Mutating an antibody against a LAGLIDADG homing endonuclease domain protein

The starting design is an antibody Fv that sits against a helical surface and an adjoining loop of its target, a homing endonuclease LAGLIDADG domain-containing protein from Bacteroidota. All structures and binding effects here are model predictions, and experiments might show something different.

Target sequence: MNKYQDFTYDLVPPTWPVCFIKSCPMAEDCIRHLAGTVLSDDVAFGAAVYPTALKNGKCCKFKQIRVIHAAWGFDTIFNQVKRKDSASLRNSIKEYLGGHGTYYRYHNGKLLLTPEQQEWIVSLFLSYGYTENLKFDNYKDIYDFS

Starting design: VH: QVQLQQSGADLVRPGASVKLSCTASGFSISFSFIHWVKQRPEQGLEWIGRINVKNGDTKYAPKFQDKATLTADTSSNTAYLQLSSLTSEDTAVYYCGRDYILSSWGQGTTLTVSS VL: DIVMTQSQKLMSTSVGDRVSITCKASQIIKEGLAWYQQKPGQSPKPLIYLASTRFTGVPDRFTGSGSGTDFTLTINNVQSDDLADYFCLQLDSFPFTFGAGTKLELK

Computed backbone of the complex, before any changes:
Amino acid sequence: MNKYQDFTYDLVPPTWPVCFIKSCPMAEDCIRHLAGTVLSDDVAFGAAVYPTALKNGKCCKFKQIRVIHAAWGFDTIFNQVKRKDSASLRNSIKEYLGGHGTYYRYHNGKLLLTPEQQEWIVSLFLSYGYTENLKFDNYKDIYDFS
Amino acid sequence: QVQLQQSGADLVRPGASVKLSCTASGFSISFSFIHWVKQRPEQGLEWIGRINVKNGDTKYAPKFQDKATLTADTSSNTAYLQLSSLTSEDTAVYYCGRDYILSSWGQGTTLTVSS
Amino acid sequence: DIVMTQSQKLMSTSVGDRVSITCKASQIIKEGLAWYQQKPGQSPKPLIYLASTRFTGVPDRFTGSGSGTDFTLTINNVQSDDLADYFCLQLDSFPFTFGAGTKLELK
């Protein structure tokens, strides 16, 4: 498939189930099937969708191929935040994202914010009265494995 | 995926009260703001208020201060708009909206106030 | 209350055109402005937040610009699917207020 030439197996998260079902009517639109088509030749086993997932032309594990505009880094969004608000905002983001360590993974780009997470964080800053420079440090387009 | 499912159309008498519901799927309302918006054909869109579900804090437009009450139930993932002392002016479509920037909207609930 | 004025109630256009819809705030609201699209019988759909940032899934032919009091939604290469009502919303000060809307229709 020429459409997704930048898609390589190293993009697929560890242990994420792939699909090899060639007869699936949704195969061309399914990221699990795309991942199966690019499997490295030296991978002998792993998580996969079983044929029993496909019933009456429908698949309970179907995931549409999507490219999303992801973000990371929290320096820019805090540039104009008053000292009195900084800890509260940072702690709210930490709680939302799942803790202190996870926060810094998103800050450093080890994890990327989905558009929904970006919208939530912007909403948090707006609720404090901040309406300017609500941007993240970096952006890139990625395939959606969620 | 994120969805807001609102309660079905309602026909009520003047002077009554009604409670409209907005149930979220694909996210927890516990970290959300939920807005309510009124729409009439000739009056356009009017913001009623919002609730910060995390702490229960509410803000209302002055026009709706004595008309509307916003609540939420995190166990059912549902936000509510209660309208009291209904008049024909309350006949409208009512939308709920997710987060501070209204990134998702419910399908709307048509309320008709008629004798 | 901040009044949001959309001076054009109705705009006629052709497929492929470039259209600019304006929204003026009665006082400075910085970047606290959003745009929504509504088709008959449907709920509003999000387009732009923070004056210029597209919501996920919005085509790049929709662009937002402006700050302070004067805001513009520009639709490049208008498609028939873009024929709808367009509303601005200010999110700077309570109560939040909508513009009255601009209807985009075919010539």

Antibody residues carry the prefix H: or L: for the heavy or light chain, and target residues carry none. Numbering is sequential along each chain and follows no antibody scheme.

At the center, H:Tyr100 and H:Ile101 of CDR-H3 join L:Tyr49, L:Leu50 and L:Phe55 along the target helix that bears Glu119, Val122, Ser123 and Leu126. L:Thr56 meets Pro115 at one end of this helix, and H:Phe33 meets Ser127 at the other. On one flank, H:Phe31 rests on Glu95 and Trp120, while H:Lys54 forms a salt bridge with Glu95. On the other, CDR-L1 reaches the target loop at Glu132 and Asn133. Each step mutates the best design so far, which at first is this starting design.

Step 1 is L:D92S, at a CDR-L3 aspartate that only grazes Thr131. Predicted binding is essentially unchanged, and the mutation is not kept. Serine grazes the same residue, which suggests that the charge matters little at so marginal a contact.

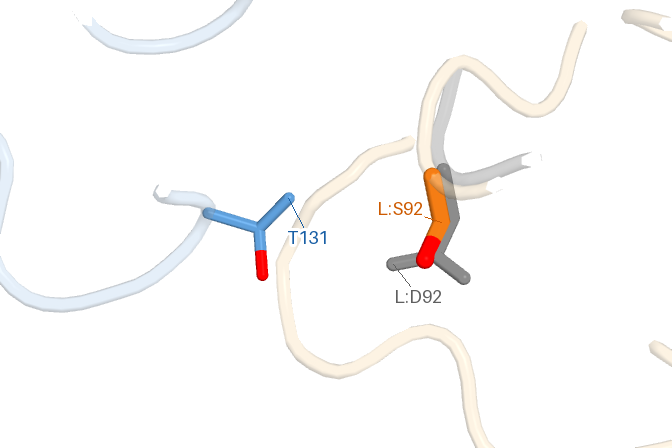
L:D92S beside target Thr131, with the old side chain in gray, the new one in orange and the target in blue. Here and below, any dashes link polar atoms that lie close in one sampled model; the text goes by what most predictions agree on, which may be fewer bonds.

Step 2, L:K30G, removes a CDR-L1 side chain that lies against Glu132. The design ranks about level with the start, so lysine stays. Glycine makes only faint contact with Thr131 and Glu132, but neighboring L:Glu31 gains a backbone-to-backbone hydrogen bond with Thr131, which may offset the lost packing.

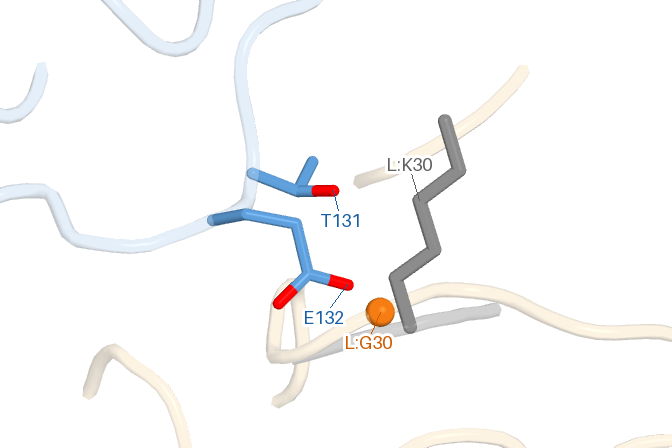
L:K30G with target Thr131 and Glu132.

In step 3, L:E31N replaces that neighboring glutamate, which packs against Glu132 and hydrogen-bonds to the backbone of Asn133. The calculation shows no real preference, and glutamate is retained. Asparagine gives up both contacts and just brushes Thr131. Meanwhile L:Lys30 shifts from Glu132 to Thr131, L:Leu50 reaches Leu126, and H:Lys54 gains a hydrogen bond to Ser92, so gains and losses may cancel.

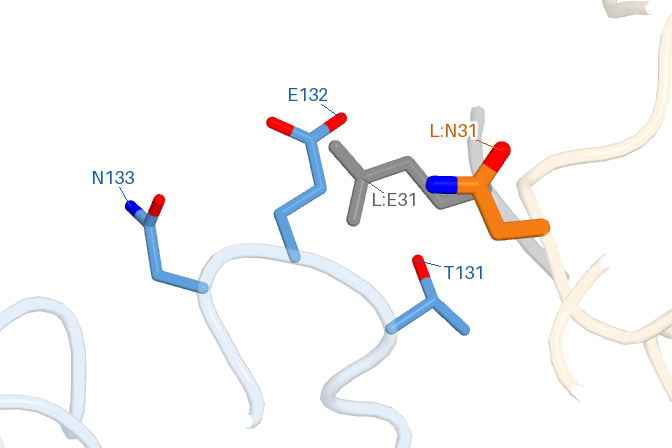
L:E31N with target Thr131, Glu132 and Asn133.

Step 4 makes L:F55M in CDR-L2, where the phenylalanine rests on Glu119. This is predicted to weaken binding and is dropped. Methionine still meets Glu119, so the contacts alone do not explain the result. A flat, rigid ring may cover the glutamate's carbon chain better than a flexible side chain does.

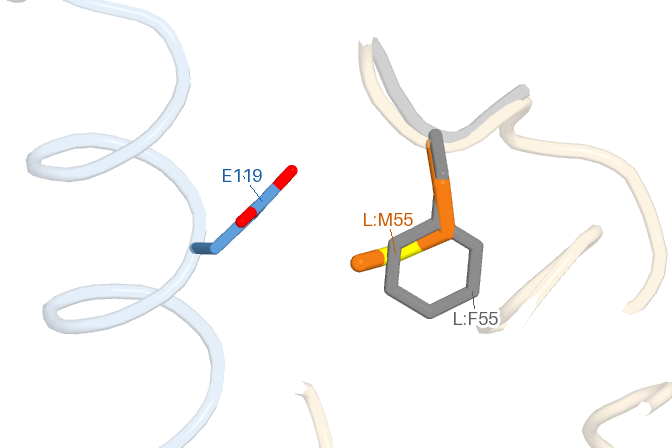
L:F55M with target Glu119.

Step 5, L:E31Y, returns to the glutamate that contacts Glu132 and the Asn133 backbone. The effect is computed to be about neutral, and the starting design stands. Tyrosine keeps the packing on Glu132 without the hydrogen bond, and L:Leu50 picks up Leu126. The bond to Asn133 appears dispensable.

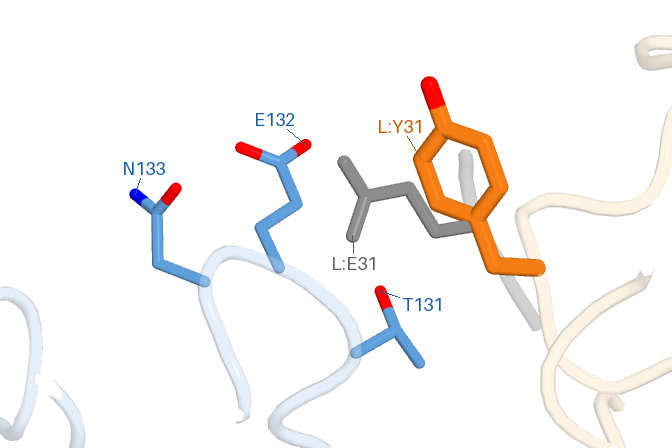
L:E31Y with target Thr131, Glu132 and Asn133.

Step 6 is H:I101Q, at the CDR-H3 isoleucine that lies against Glu119. The calculation disfavors it, so isoleucine stays. Glutamine actually reaches further, hydrogen-bonding to the Glu119 backbone and packing against Ser123 and Leu126. Those contacts may fail to repay the cost of taking a polar amide out of water and losing a compact hydrophobic side chain.

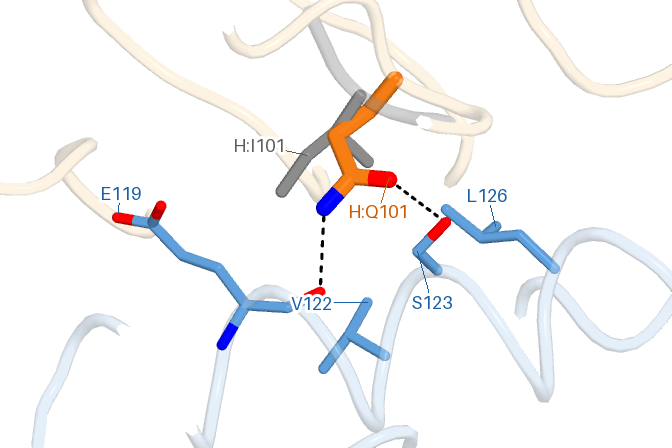
H:I101Q with target Glu119, Val122, Ser123 and Leu126.

Step 7, L:Y49L, changes a framework tyrosine that covers Glu119 and Val122. The design ranks lower and is set aside. Leucine hardly reaches Val122, L:Leu50 loses its own contact with that valine, and L:Glu31 loses its bond to Asn133. The tyrosine ring probably both spans the gap to the helix and helps seat the light chain.

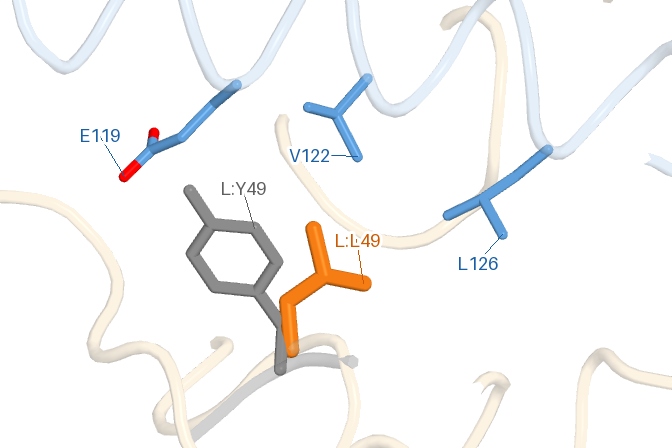
L:Y49L with target Glu119, Val122 and Leu126.

In step 8, H:I101R puts arginine in place of the isoleucine on Glu119. It is predicted to impair binding severely and is discarded. No reliable pose emerges, so there are no new contacts to interpret. Although a positive charge could in principle pair with glutamate, this result and the glutamine result suggest a site that accommodates long polar side chains poorly.

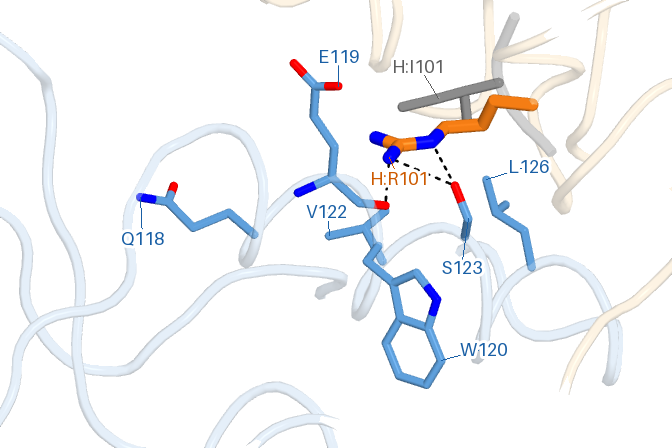
H:I101R with target Gln118, Glu119, Trp120, Val122, Ser123 and Leu126.

Step 9 makes H:F31M in CDR-H1. The phenylalanine packs against Glu95 and Trp120, and its backbone hydrogen-bonds to Trp120. The mutation is predicted to strengthen binding, and this becomes the best design so far. Methionine preserves those contacts and adds Tyr96. Its flexible, nonpolar chain probably fits among the target's aromatic rings more closely than a rigid ring can.

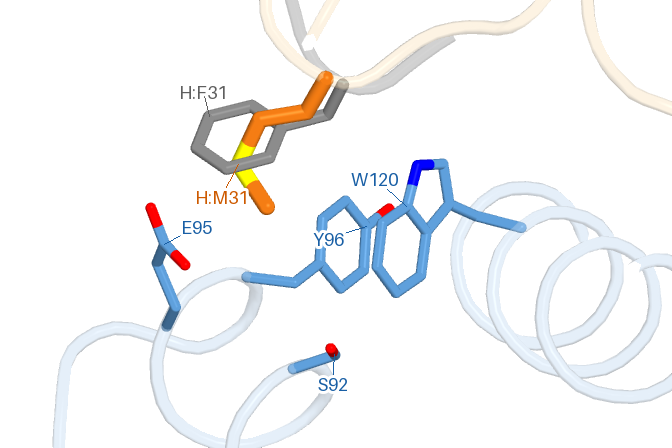
H:F31M with target Ser92, Glu95, Tyr96 and Trp120.

Step 10 repeats L:E31Y with H:Met31 in place, where the glutamate's contact is its hydrogen bond to the Asn133 backbone. Again the ranking hardly moves, and the mutation is left out. Tyrosine lies against Thr131 and Glu132 while L:Lys30 loses Glu132, apparently an even trade.

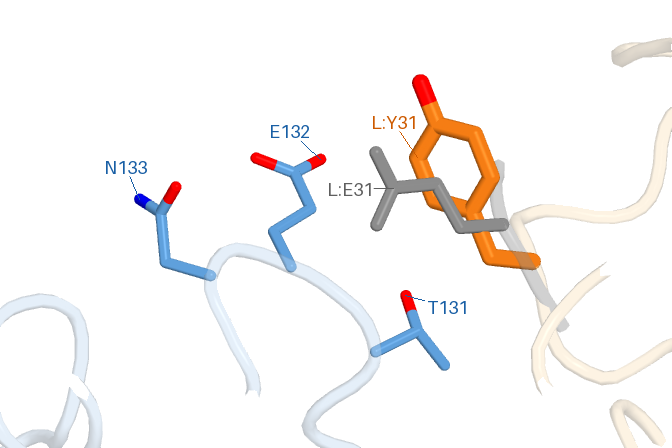
L:E31Y with the target loop residues Thr131, Glu132 and Asn133.

Step 11 is H:Y100W. This tyrosine lies across Ser123, Leu126 and Ser127, and its backbone hydrogen-bonds to Ser123. The change is computed to be unfavorable, so tyrosine remains. Tryptophan covers the same residues but lacks the hydrogen bond, perhaps because the larger ring displaces the backbone in this version of the loop.

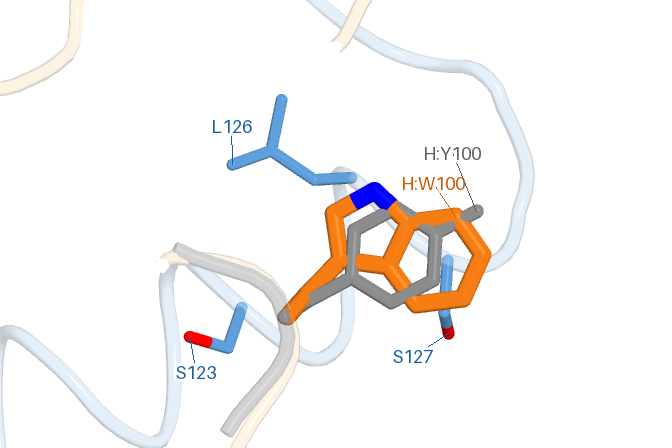
H:Y100W with target Ser123, Leu126 and Ser127.

Step 12, H:D99N, alters the adjacent aspartate, which makes only glancing contact with Ser123. The calculation favors it, and it is carried forward with H:F31M. Asparagine settles against Ser123, although a hydrogen bond that the L:Thr56 backbone has by now formed with Glu119 is lost. A neutral amide is likely easier to bring against the helix, especially near acidic residues such as Glu116 and Glu119.

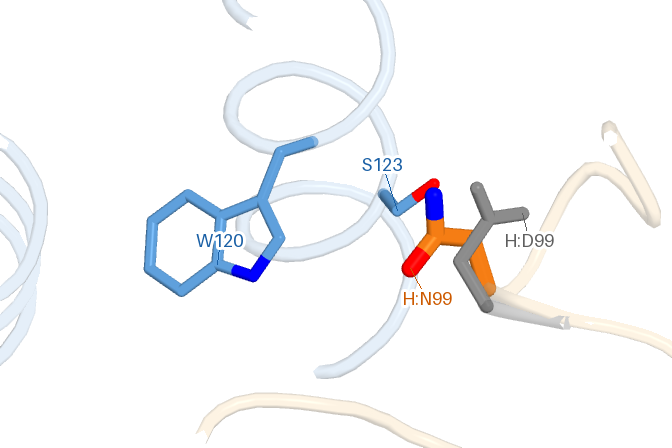
H:D99N with target Trp120 and Ser123.

In step 13, H:S32Y replaces a CDR-H1 serine that has no consistent contact with the target. The design ranks higher, and the mutation joins the other two in the best design so far. Tyrosine packs against Trp120, so the gain probably comes from an aromatic ring covering surface that serine is too short to reach.

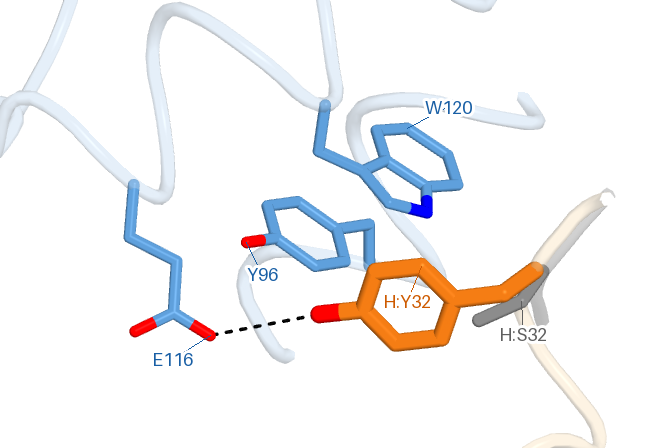
H:S32Y with target Tyr96, Glu116 and Trp120.

Step 14 tries H:Y100W in this new setting, where the tyrosine still covers Ser123, Leu126 and Ser127 but no longer has its backbone hydrogen bond. Predicted binding stays about the same, and the mutation is not adopted. Tryptophan keeps the packing and this time makes the backbone bond to Ser123, while H:Met31 loses its packing on Trp120. These changes may balance, and the contrast with step 11 suggests that a mutation's effect depends on its neighbors.

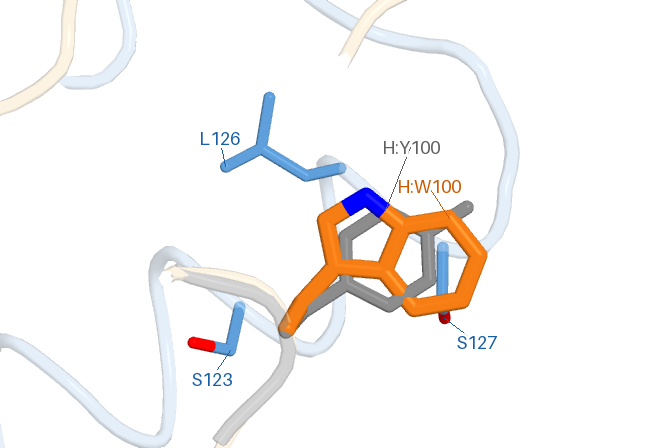
H:Y100W with the target helix residues Ser123, Leu126 and Ser127.

Step 15, L:Y49W, enlarges the framework ring that sits on Glu119 and Val122. This is predicted to impair binding, and tyrosine is kept. Tryptophan touches the same residues, so the contacts offer no clear cause. Taken with the leucine result, it suggests that tyrosine's particular size and shape, or its hydroxyl, suit this site.

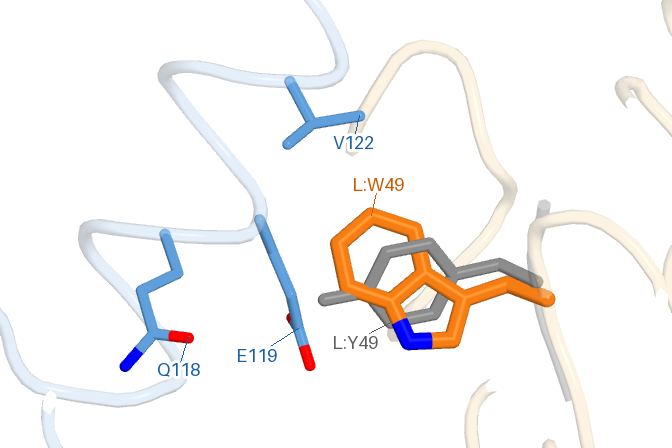
L:Y49W with target Gln118, Glu119 and Val122.

Step 16 revisits L:K30G, with the lysine still resting on Glu132. The calculation neither favors nor disfavors it, so lysine stays. Glycine only skims Thr131 and Glu132, while L:Asp92 comes to pack against Thr131. As in step 2, a nearby residue seems to make up for the missing side chain.

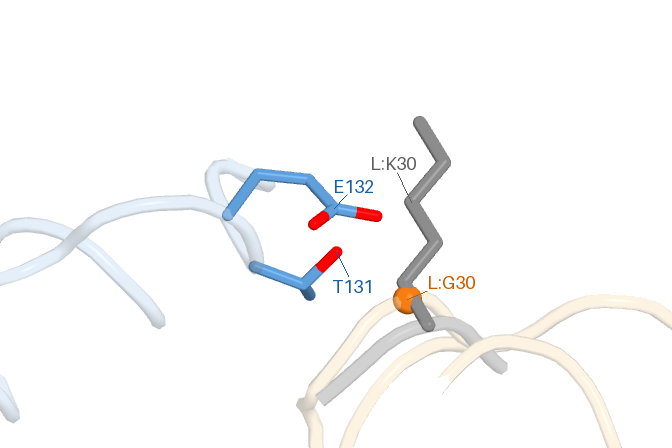
L:K30G with the target loop residues Thr131 and Glu132.

Step 17 is H:Y100Q, at the tyrosine spanning Ser123, Leu126 and Ser127. The design ranks about the same and is not carried forward. Glutamine covers the same stretch and its backbone bonds to Ser123. Elsewhere L:Asp92 gains packing on Thr131, and H:Met31 loses packing on Trp120. In this setting, an aromatic ring appears unnecessary for covering that part of the helix.

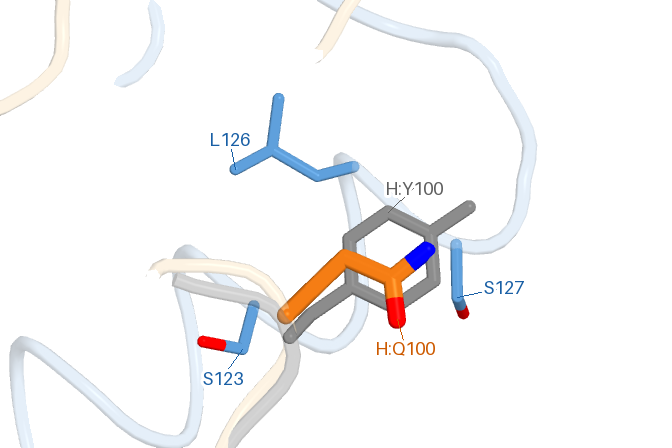
H:Y100Q with target Ser123, Leu126 and Ser127.

The best design overall is the one from step 13, carrying H:F31M, H:S32Y and H:D99N. It ranks far higher than the start, and its interface is predicted with confidence.

Final design: VH: QVQLQQSGADLVRPGASVKLSCTASGFSISMYFIHWVKQRPEQGLEWIGRINVKNGDTKYAPKFQDKATLTADTSSNTAYLQLSSLTSEDTAVYYCGRNYILSSWGQGTTLTVSS VL: DIVMTQSQKLMSTSVGDRVSITCKASQIIKEGLAWYQQKPGQSPKPLIYLASTRFTGVPDRFTGSGSGTDFTLTINNVQSDDLADYFCLQLDSFPFTFGAGTKLELK

In its modelled complex, H:Arg98 also forms a salt bridge with Glu116, and L:Leu50 touches Leu126 as well as Val122 and Leu134. Neither addition can be assigned to a single mutation. The packing of H:Asn99 on Ser123 is no longer among the main contacts, which hints that removing the charge matters more.

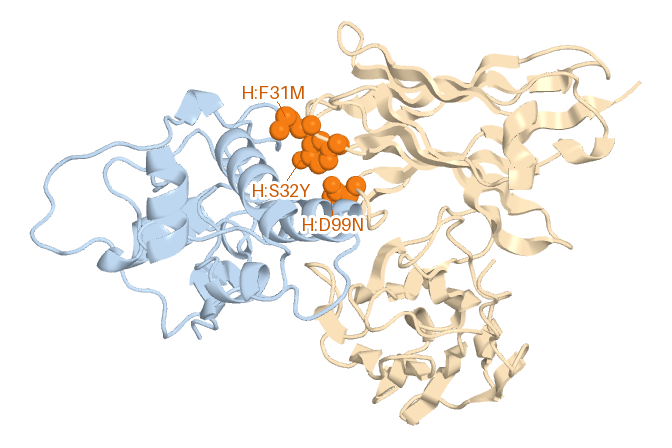
The whole final complex, with the target in pale blue, the antibody in pale orange and the side chains changed by H:F31M, H:S32Y and H:D99N as orange spheres.

Against this target, the predictions favor a binder that covers the helix from Pro115 to Ser127 and builds out around Trp120. That means a flexible nonpolar side chain at H:31 reaching Glu95, Tyr96 and Trp120, an aromatic ring at H:32, and a neutral amide in place of an acid at H:99. Around Glu119 and Val122, they favor keeping the compact, hydrophobic H:Ile101 and the rings of L:Tyr49 and L:Phe55. H:Lys54 and H:Arg98 supply salt bridges to Glu95 and Glu116, though no step tests them. H:100 covers Ser123, Leu126 and Ser127, and in the final setting tyrosine, tryptophan and glutamine serve about equally well.

The changes to avoid, by these predictions, are long polar or charged residues at H:101, leucine or tryptophan at L:49, and methionine in place of the ring at L:55. Positions L:30, L:31 and L:92, facing the target loop from Thr131 to Asn133, tolerate every mutation tried but offer no predicted gain.